# Reading a nanobody interface with a ComGF protein

Target, a ComGF family competence protein from Psychrobacillus: MVLIMWSLYTTEKKVTDPQEVEWGLFIQYVEAYLNNVDSIMVQKSQPGIRFIKEGEEFDVEYASNVIRKQKNRLGNEPLLLNVQALKVSMEGQNITFFVTFFNGQQKEHTMYVTYSK

Starting binder, a 125-residue nanobody: QVQLVETGGGLVQTGGSLRLSCKASGRTSDLGTMGWFRQAPGKERDFVAKILLNDGSTTYADSVKGRFTISRDNASNMVYLLMNNLKPEDTAVYYCAASPFLIGNRPRPSLFQYWGQGTQVTVSS

Predicted starting complex, target first:
Amino acid sequence: MVLIMWSLYTTEKKVTDPQEVEWGLFIQYVEAYLNNVDSIMVQKSQPGIRFIKEGEEFDVEYASNVIRKQKNRLGNEPLLLNVQALKVSMEGQNITFFVTFFNGQQKEHTMYVTYSK
Amino acid sequence: QVQLVETGGGLVQTGGSLRLSCKASGRTSDLGTMGWFRQAPGKERDFVAKILLNDGSTTYADSVKGRFTISRDNASNMVYLLMNNLKPEDTAVYYCAASPFLIGNRPRPSLFQYWGQGTQVTVSS
Repeated sequence: MVLIMWSLYTTEKKVTDPQEVEWGLFIQYVEAYLNNVDSIMVQKSQPGIRFIKEGEEFDVEYASNVIRKQKNRLGNEPLLLNVQALKVSMEGQNITFFVTFFNGQQKEHTMYVTYSK
Repeated sequence: QVQLVETGGGLVQTGGSLRLSCKASGRTSDLGTMGWFRQAPGKERDFVAKILLNDGSTTYADSVKGRFTISRDNASNMVYLLMNNLKPEDTAVYYCAASPFLIGNRPRPSLFQYWGQGTQVTVSS
């Protein structure tokens, strides 16, 4: 009885935390795009990445309090809100996103890039 | 911007060797990949070899594997193509190319933003 109630409480809290949900969705979204890319770079002047996938150019980058996606340098699809800063590093095929939110929380995640065969 | 200048082309007999050099100048710190392409008369520009500047990993076209070696000198911003056991089919203009991207397993000319002027390699029978 108590273990079931504790498990339900813990699960409900994780599911209802808006920032944790948004972070998880953001990471899942970007990781899905980093499979089978043709080429990738870490952007220098605007924090983010640029990659070529199936003949299309994508940006995932910091812009005005969000991390956004562009396709062929067009559009403004927000992927993550309330972002104060983004830093991106890459070592080998590992890309690390360091994100600071306006509430002071910091999140870090390392993603693996795969190249198309 | 980045400028690329090739040297080392020439005439060589079948079975011979040449080493091509490519010097990069300008904003070279932003480069992710350097490589070589070649173009025979009447043909499209074909991939030869590339090197990723972040970890030194290399990729070769099947037709040159085991005969050609790409290498890099970080201090001088030089990339080399050592061509051994040359064949008449290797006759082409060889181009140095560079990209700010790390380029994966399908290197194509459209993925490279910077190009050298080319250097002729002629392999006689």

Numbering is sequential along each chain, rather than by an antibody scheme. The target site comprises strand residues Asp38 to Met41, Arg50 to Ile52 and Met90, plus loop residues Lys44, Gly92 and Tyr115 to Lys117. The nanobody meets it mainly through its CDR3 loop.

All structures and binding effects here are computed, and none has been tested experimentally. Each candidate is compared with the parent sequence, the best design up to that point. Substitutions are always in the binder and lie in CDR3 unless noted.

## Aspartate 30 to histidine, asparagine 105 to lysine

Asp30, in CDR1, grazes target Lys44, while Asn105 hydrogen-bonds to the backbone of target Ser116. Consider this pair: does it raise, lower or preserve binding?

Prediction: Lowers it sharply. No reliable pose emerges, so contacts cannot show which substitution is responsible.

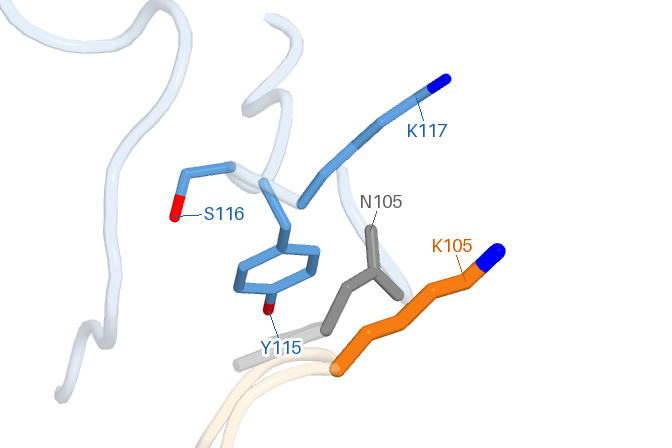
Asparagine 105 to lysine near target Tyr115, Ser116 and Lys117, with old side chains gray, new ones orange and target residues blue. Only one of the repeated predictions is pictured each time, with dashes for its possible hydrogen bonds; only those that persist from model to model count as bonds in the text.

## Leucine 102 to threonine, glycine 104 to arginine, leucine 111 to phenylalanine

Leu102 makes a backbone hydrogen bond with target Ile40 and packs against Ile40 and Met90. Gly104 pairs backbones with target Asp38, and Leu111 brushes target Ser39 and Ile52. Do these substitutions compromise recognition?

Prediction: Yes, severely. The candidate has no dependable placement, perhaps because both backbone-pairing positions are disturbed.

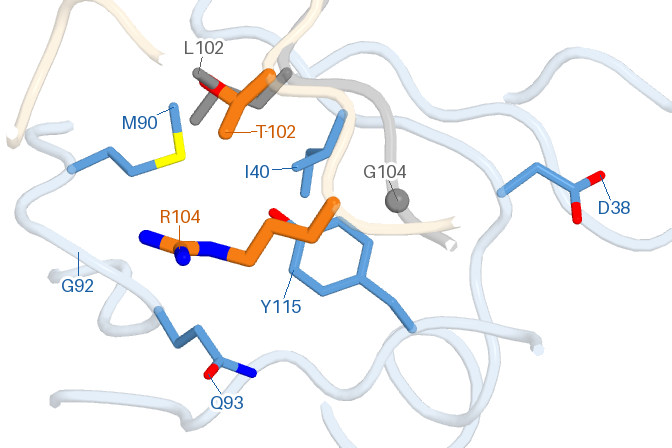
Leucine 102 to threonine and glycine 104 to arginine near target Asp38, Ile40 and Met90.

## Asparagine 54 to lysine, isoleucine 103 to tyrosine, glycine 104 to tyrosine

Asn54, in CDR2, hydrogen-bonds to the backbone of target Gly92. Ile103 skims target Asp38, Ser39 and Tyr115, and Gly104 bonds to Asp38. Would this candidate bind worse or better?

Prediction: Much worse. Its pose is uncertain; two adjacent rings may crowd the loop.

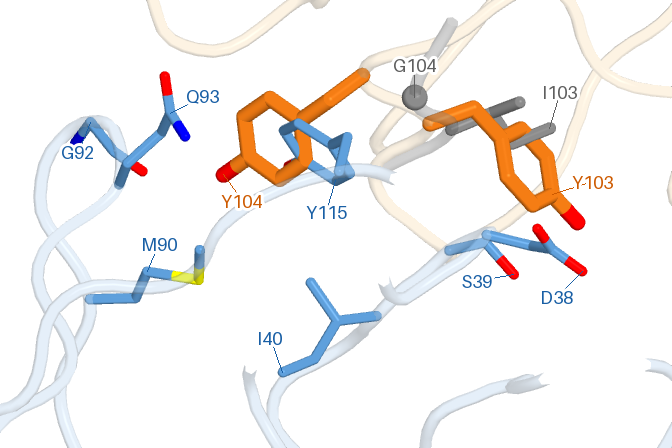
Isoleucine 103 and glycine 104 to tyrosine, overlaid on the parent pose near target Asp38, Ser39 and Tyr115.

## Isoleucine 103 to asparagine, arginine 106 to tyrosine

Ile103 makes only glancing contacts, whereas Arg106 lies against target Lys117 and hydrogen-bonds to its backbone. What consequence does this pair have for binding?

Prediction: Binding weakens. Asn103 packs against target Ser39, but Tyr106 finds no stable partner and Asn105 loses its bond to target Ser116. A looser hold on that target loop probably contributes.

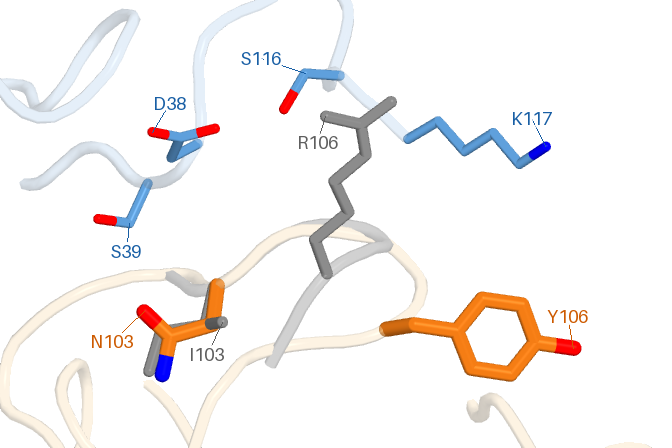
Isoleucine 103 to asparagine and arginine 106 to tyrosine near target Ser39, Ser116 and Lys117.

## Arginine 106 to proline, leucine 111 to threonine

Arg106 holds target Lys117, and Leu111 lightly meets target Ser39 and Ile52. Say whether these substitutions hurt or help binding.

Prediction: They hurt greatly. Pro106 only grazes Lys117, and Thr111 makes no lasting contact. Asn105 loses its bond to target Ser116, and binder Arg108 its salt bridge to target Asp38. Proline's rigid backbone may distort the loop.

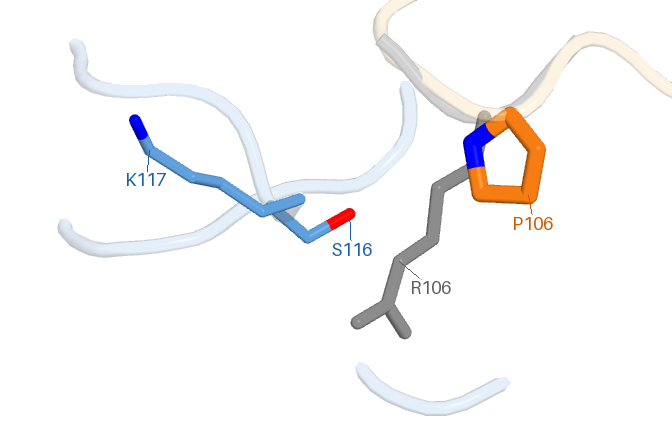
Arginine 106 to proline beside target Ser116 and Lys117.

## Phenylalanine 101 to isoleucine, isoleucine 103 to valine

Phe101 nestles among target Ser39, Ile40, Met41, Arg50 and Ile52, while Ile103 touches little. Consider these smaller side chains: do they raise, lower or preserve binding?

Prediction: They lower it steeply. The binder adopts another pose, with Ile101 against target Ile52 and Glu57, and Val103 brushing target Ser39, Met41 and Ile52. The broad ring may be needed to hold the original arrangement.

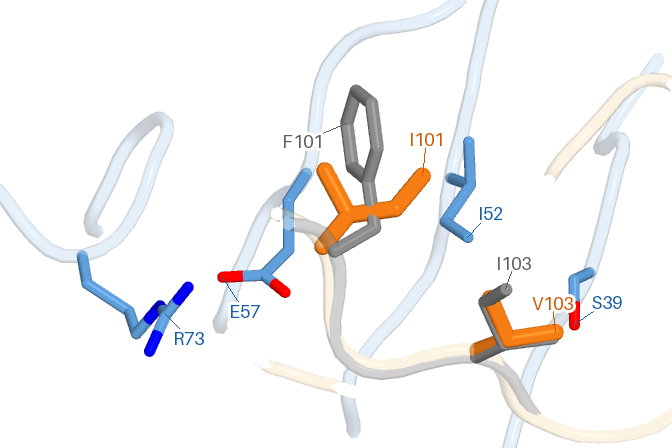
Phenylalanine 101 to isoleucine and isoleucine 103 to valine near target Ser39, Ile52 and Glu57, with the parent overlaid on the candidate's pose.

## Glycine 104 to alanine, asparagine 105 to serine

These neighbors hydrogen-bond to the backbones of target Asp38 and Ser116, respectively. Does replacing them compromise recognition?

Prediction: Yes, badly, leaving no trustworthy pose. Glycine may allow a backbone shape that even alanine resists, though Ser105 could contribute.

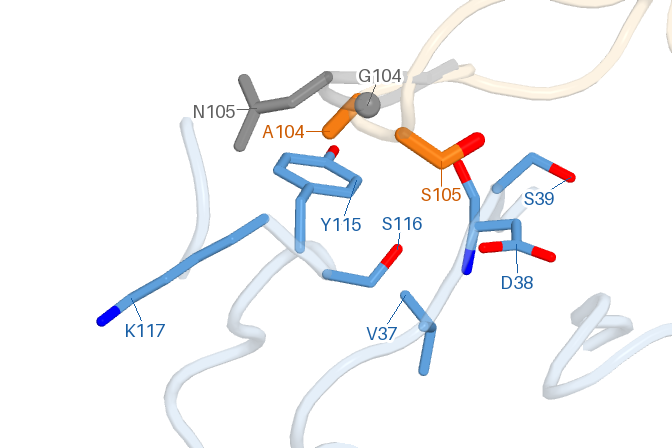
Glycine 104 to alanine and asparagine 105 to serine, overlaid on the parent pose near target Asp38 and Ser116.

## Leucine 102 to histidine, arginine 106 to lysine, leucine 111 to tyrosine

Leu102 contacts target Ile40 and Met90, Arg106 holds target Lys117, and Leu111 skims target Ser39 and Ile52. Would this trio make binding worse or better?

Prediction: Better, and the candidate becomes the parent sequence. His102 keeps the backbone pairing and Met90 contact, adding a hydrogen bond to the Ile40 backbone. Lys106 preserves arginine's contacts. Tyr111 hydrogen-bonds to target Asp38 and packs against it and Ile52. These gains plausibly outweigh Arg108's lost salt bridge.

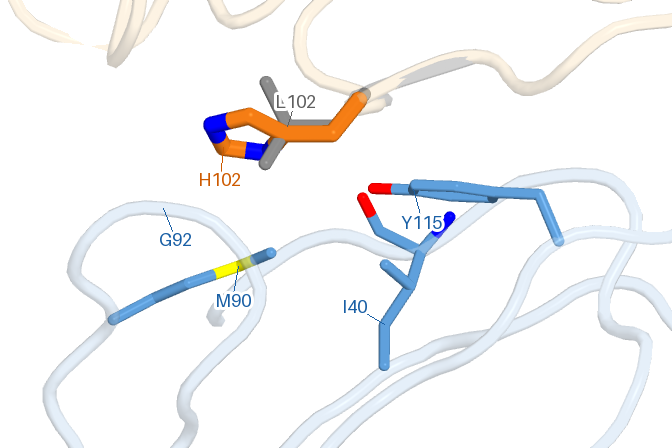
Leucine 102 to histidine near target Ile40, Met90, Gly92 and Tyr115.

## Proline 100 to aspartate, phenylalanine 112 to tyrosine

Pro100 rests on target Met41, while Phe112 has no consistent target contact. What do these substitutions do to binding?

Prediction: Essentially nothing, so neither is kept. Asp100 still rests on Met41, and Tyr112 stays unengaged. Lys106 trades its hydrogen bond to target Lys117 for packing and a salt bridge with target Asp38, possibly an even exchange.

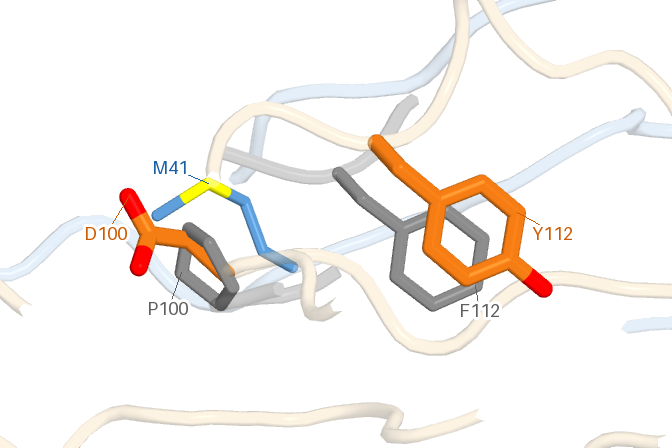
Proline 100 to aspartate and phenylalanine 112 to tyrosine, shown with target Met41.

## Phenylalanine 101 to valine, histidine 102 to valine

Phe101 covers the patch around target Met41 and Ile52, and His102 engages target Ile40 and Met90. Say whether two valines hurt or help binding.

Prediction: They hurt heavily. No convincing pose forms, perhaps because valine is too short to replace the ring at 101.

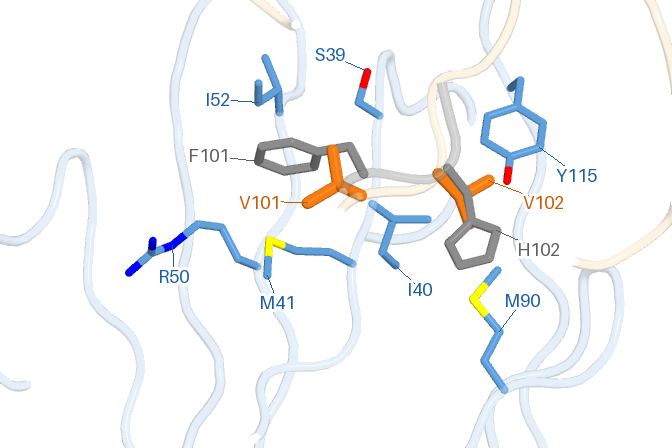
Phenylalanine 101 and histidine 102 to valine, overlaid on the parent pose near target Ile40, Met41, Ile52 and Met90.

## Phenylalanine 101 to glycine, histidine 102 to leucine

Phe101 spans two target strands, and His102 bonds to target Ile40. Consider this pair: is binding raised, lowered or preserved?

Prediction: Greatly lowered. Gly101 scarcely reaches target Ile40 and Met41, and Asn54 loses its bond to target Gly92. Leu102 retains the backbone pairing and Met90 contact it had originally, making the missing phenyl ring the likelier cause.

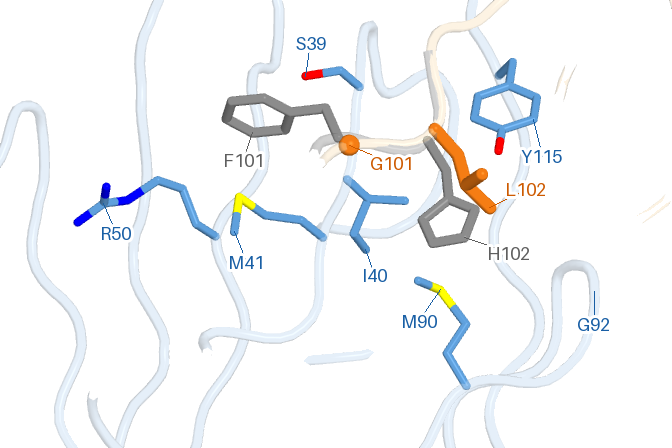
Phenylalanine 101 to glycine and histidine 102 to leucine near target Ile40, Met41, Arg50 and Met90.

## Proline 100 to aspartate, proline 107 to arginine

Pro100 lies against target Met41, and Pro107 has no steady partner on the target. Does replacing both compromise recognition?

Prediction: No, recognition improves, and both substitutions enter the parent sequence. Asp100 keeps the Met41 contact, and Arg107 makes no lasting one. Asn105 and Lys106 gain packing on target Lys117 and Asp38, respectively, while Tyr111 leaves target Ile52. Since Asp100 also appeared in a neutral candidate, Arg107 may be helping indirectly by reshaping the loop.

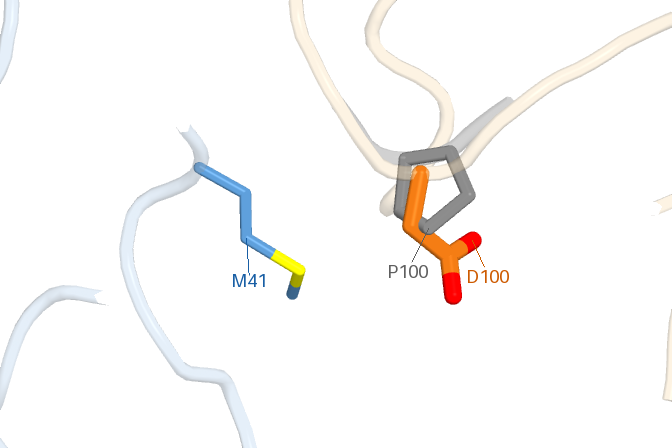
Proline 100 to aspartate beside target Met41.

## Leucine 52 to arginine, tyrosine 111 to phenylalanine

Binder Leu52, in CDR2, makes no stable target contact. Tyr111 packs against and hydrogen-bonds to target Asp38. Would these substitutions make binding worse or better?

Prediction: Better, so both are carried forward. Arg52 reaches target Tyr115, and Phe111 stays against Asp38 without the hydrogen bond. His102 gains packing on target Ile40, while Lys106 loses its bond to target Lys117. Arginine's reach and affinity for aromatic rings may help, though its effect is not isolated.

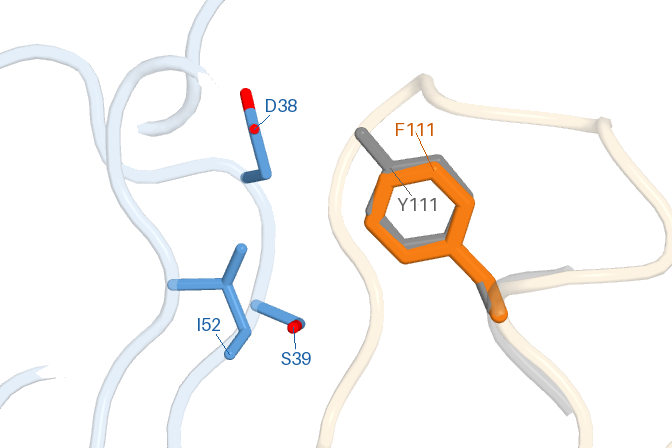
Tyrosine 111 to phenylalanine near target Asp38, Ser39 and Ile52.

## Aspartate 30 to isoleucine, asparagine 105 to tyrosine, phenylalanine 111 to methionine

In CDR1, Asp30 now packs against and forms a salt bridge with target Lys44. Asn105 bonds to target Ser116, and Phe111 rests on target Asp38. How does this trio affect binding?

Prediction: Binding is about unchanged, and the parent stays. Ile30 keeps only the packing, Tyr105 lies against target Tyr115 and Lys117, and Met111 grazes target Asp38 and Ser39. Lys106 gains a salt bridge with Asp38, so gains and losses may cancel.

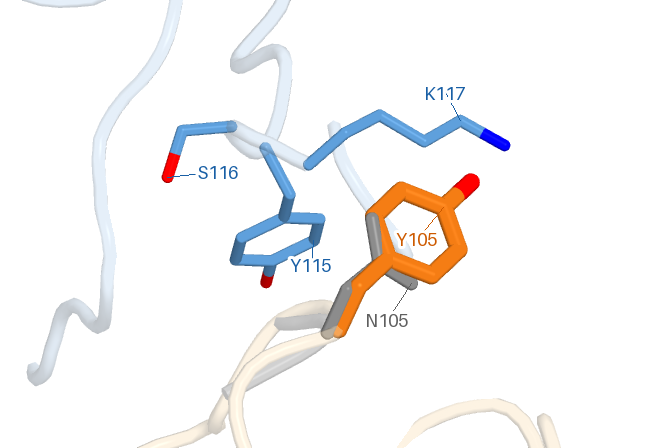
Asparagine 105 to tyrosine beside target Tyr115, Ser116 and Lys117.

## Phenylalanine 101 to isoleucine, histidine 102 to tryptophan

Phe101 occupies the patch around target Met41, and His102 sits against target Ile40 and Met90. Say whether this pair hurts or helps binding.

Prediction: It hurts severely, leaving the pose unresolved. Isoleucine probably underfills the patch, and tryptophan may be too bulky next door.

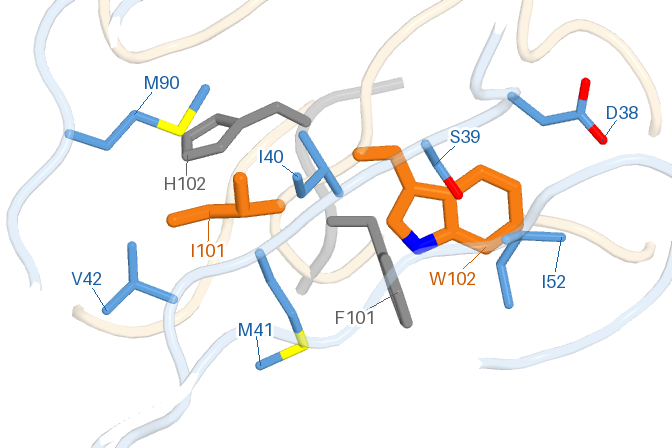
Phenylalanine 101 to isoleucine and histidine 102 to tryptophan, overlaid on the parent pose near target Ile40, Met41 and Met90.

## Aspartate 30 to serine, phenylalanine 101 to glycine, lysine 106 to proline

CDR1's Asp30 pairs with target Lys44, Phe101 covers target Ser39 to Met41, Arg50 and Ile52, and Lys106 leans on target Asp38. Consider all three substitutions: do they raise, lower or preserve binding?

Prediction: They lower it drastically. No credible pose remains, consistent with earlier candidates carrying Gly101 or Pro106.

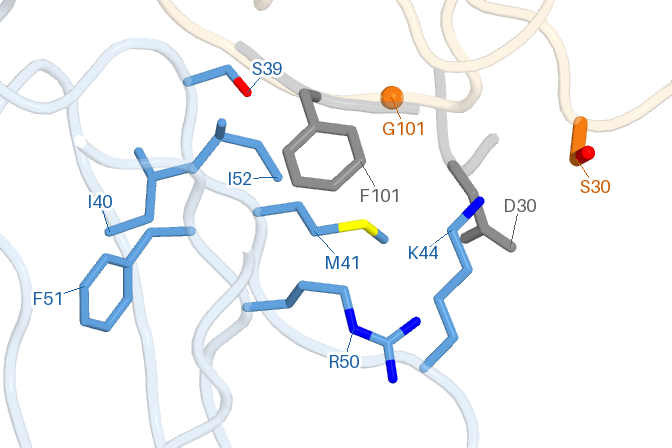
Aspartate 30 to serine and phenylalanine 101 to glycine near target Met41, Lys44, Arg50 and Ile52.

## Aspartate 30 to glycine, glycine 104 to phenylalanine

Asp30 in CDR1 forms a salt bridge with target Lys44, and Gly104 pairs backbones with target Asp38. Does this pair compromise recognition?

Prediction: Yes, greatly. Phe104 keeps the backbone bond and packs against target Val37, Ser39, Ile40, Gln93, Val113 and Tyr115, and Asn105 also meets Tyr115. However, Arg52 loses Tyr115, and Gly30 only skims Lys44. The added packing may come at the cost of strain.

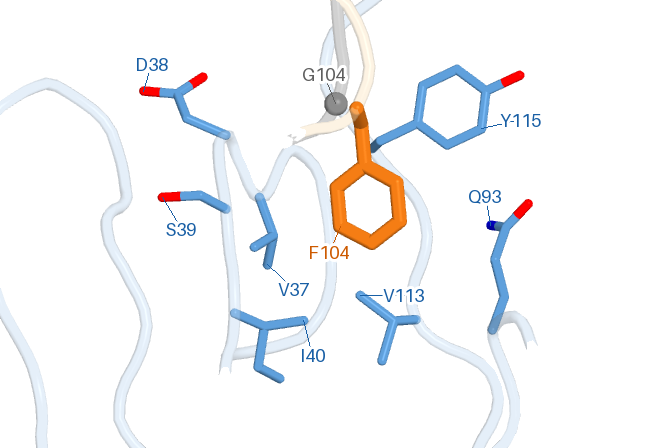
Aspartate 30 to glycine's partner substitution, glycine 104 to phenylalanine, among target Asp38, Ile40, Gln93 and Tyr115.

## What the predictions favor

The best design carries Arg52, Asp100, His102, Lys106, Arg107 and Phe111. It has a confidently modeled interface and is predicted to bind far better than the starting nanobody.

Final sequence: QVQLVETGGGLVQTGGSLRLSCKASGRTSDLGTMGWFRQAPGKERDFVAKIRLNDGSTTYADSVKGRFTISRDNASNMVYLLMNNLKPEDTAVYYCAASDFHIGNKRRPSFFQYWGQGTQVTVSS

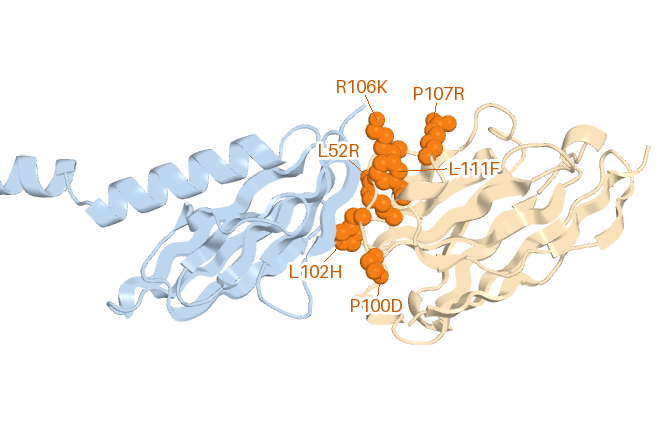
The final complex, with the target pale blue, the binder pale orange and side chains differing from the start as orange spheres.

The predictions favor a CDR3 that pairs its backbone with target Ile40 and Asp38 through binder positions 102 and 104. They favor phenylalanine at 101 across the patch around target Met41, histidine or leucine at 102 against target Met90, and glycine at 104.

Around this core, they favor a long, positive side chain at 106, an aromatic ring at 111 against target Asp38, and Asn54 bonding to target Gly92. Arg52 against target Tyr115 and Arg107 both accompany improvements. Binder positions 30, 100 and 105 accept some alternatives.

Because substitutions come in groups, individual effects remain inferences. The patterns to avoid are shrinking Phe101, giving position 104 any side chain, and placing proline at 106, each of which always accompanies a large predicted loss.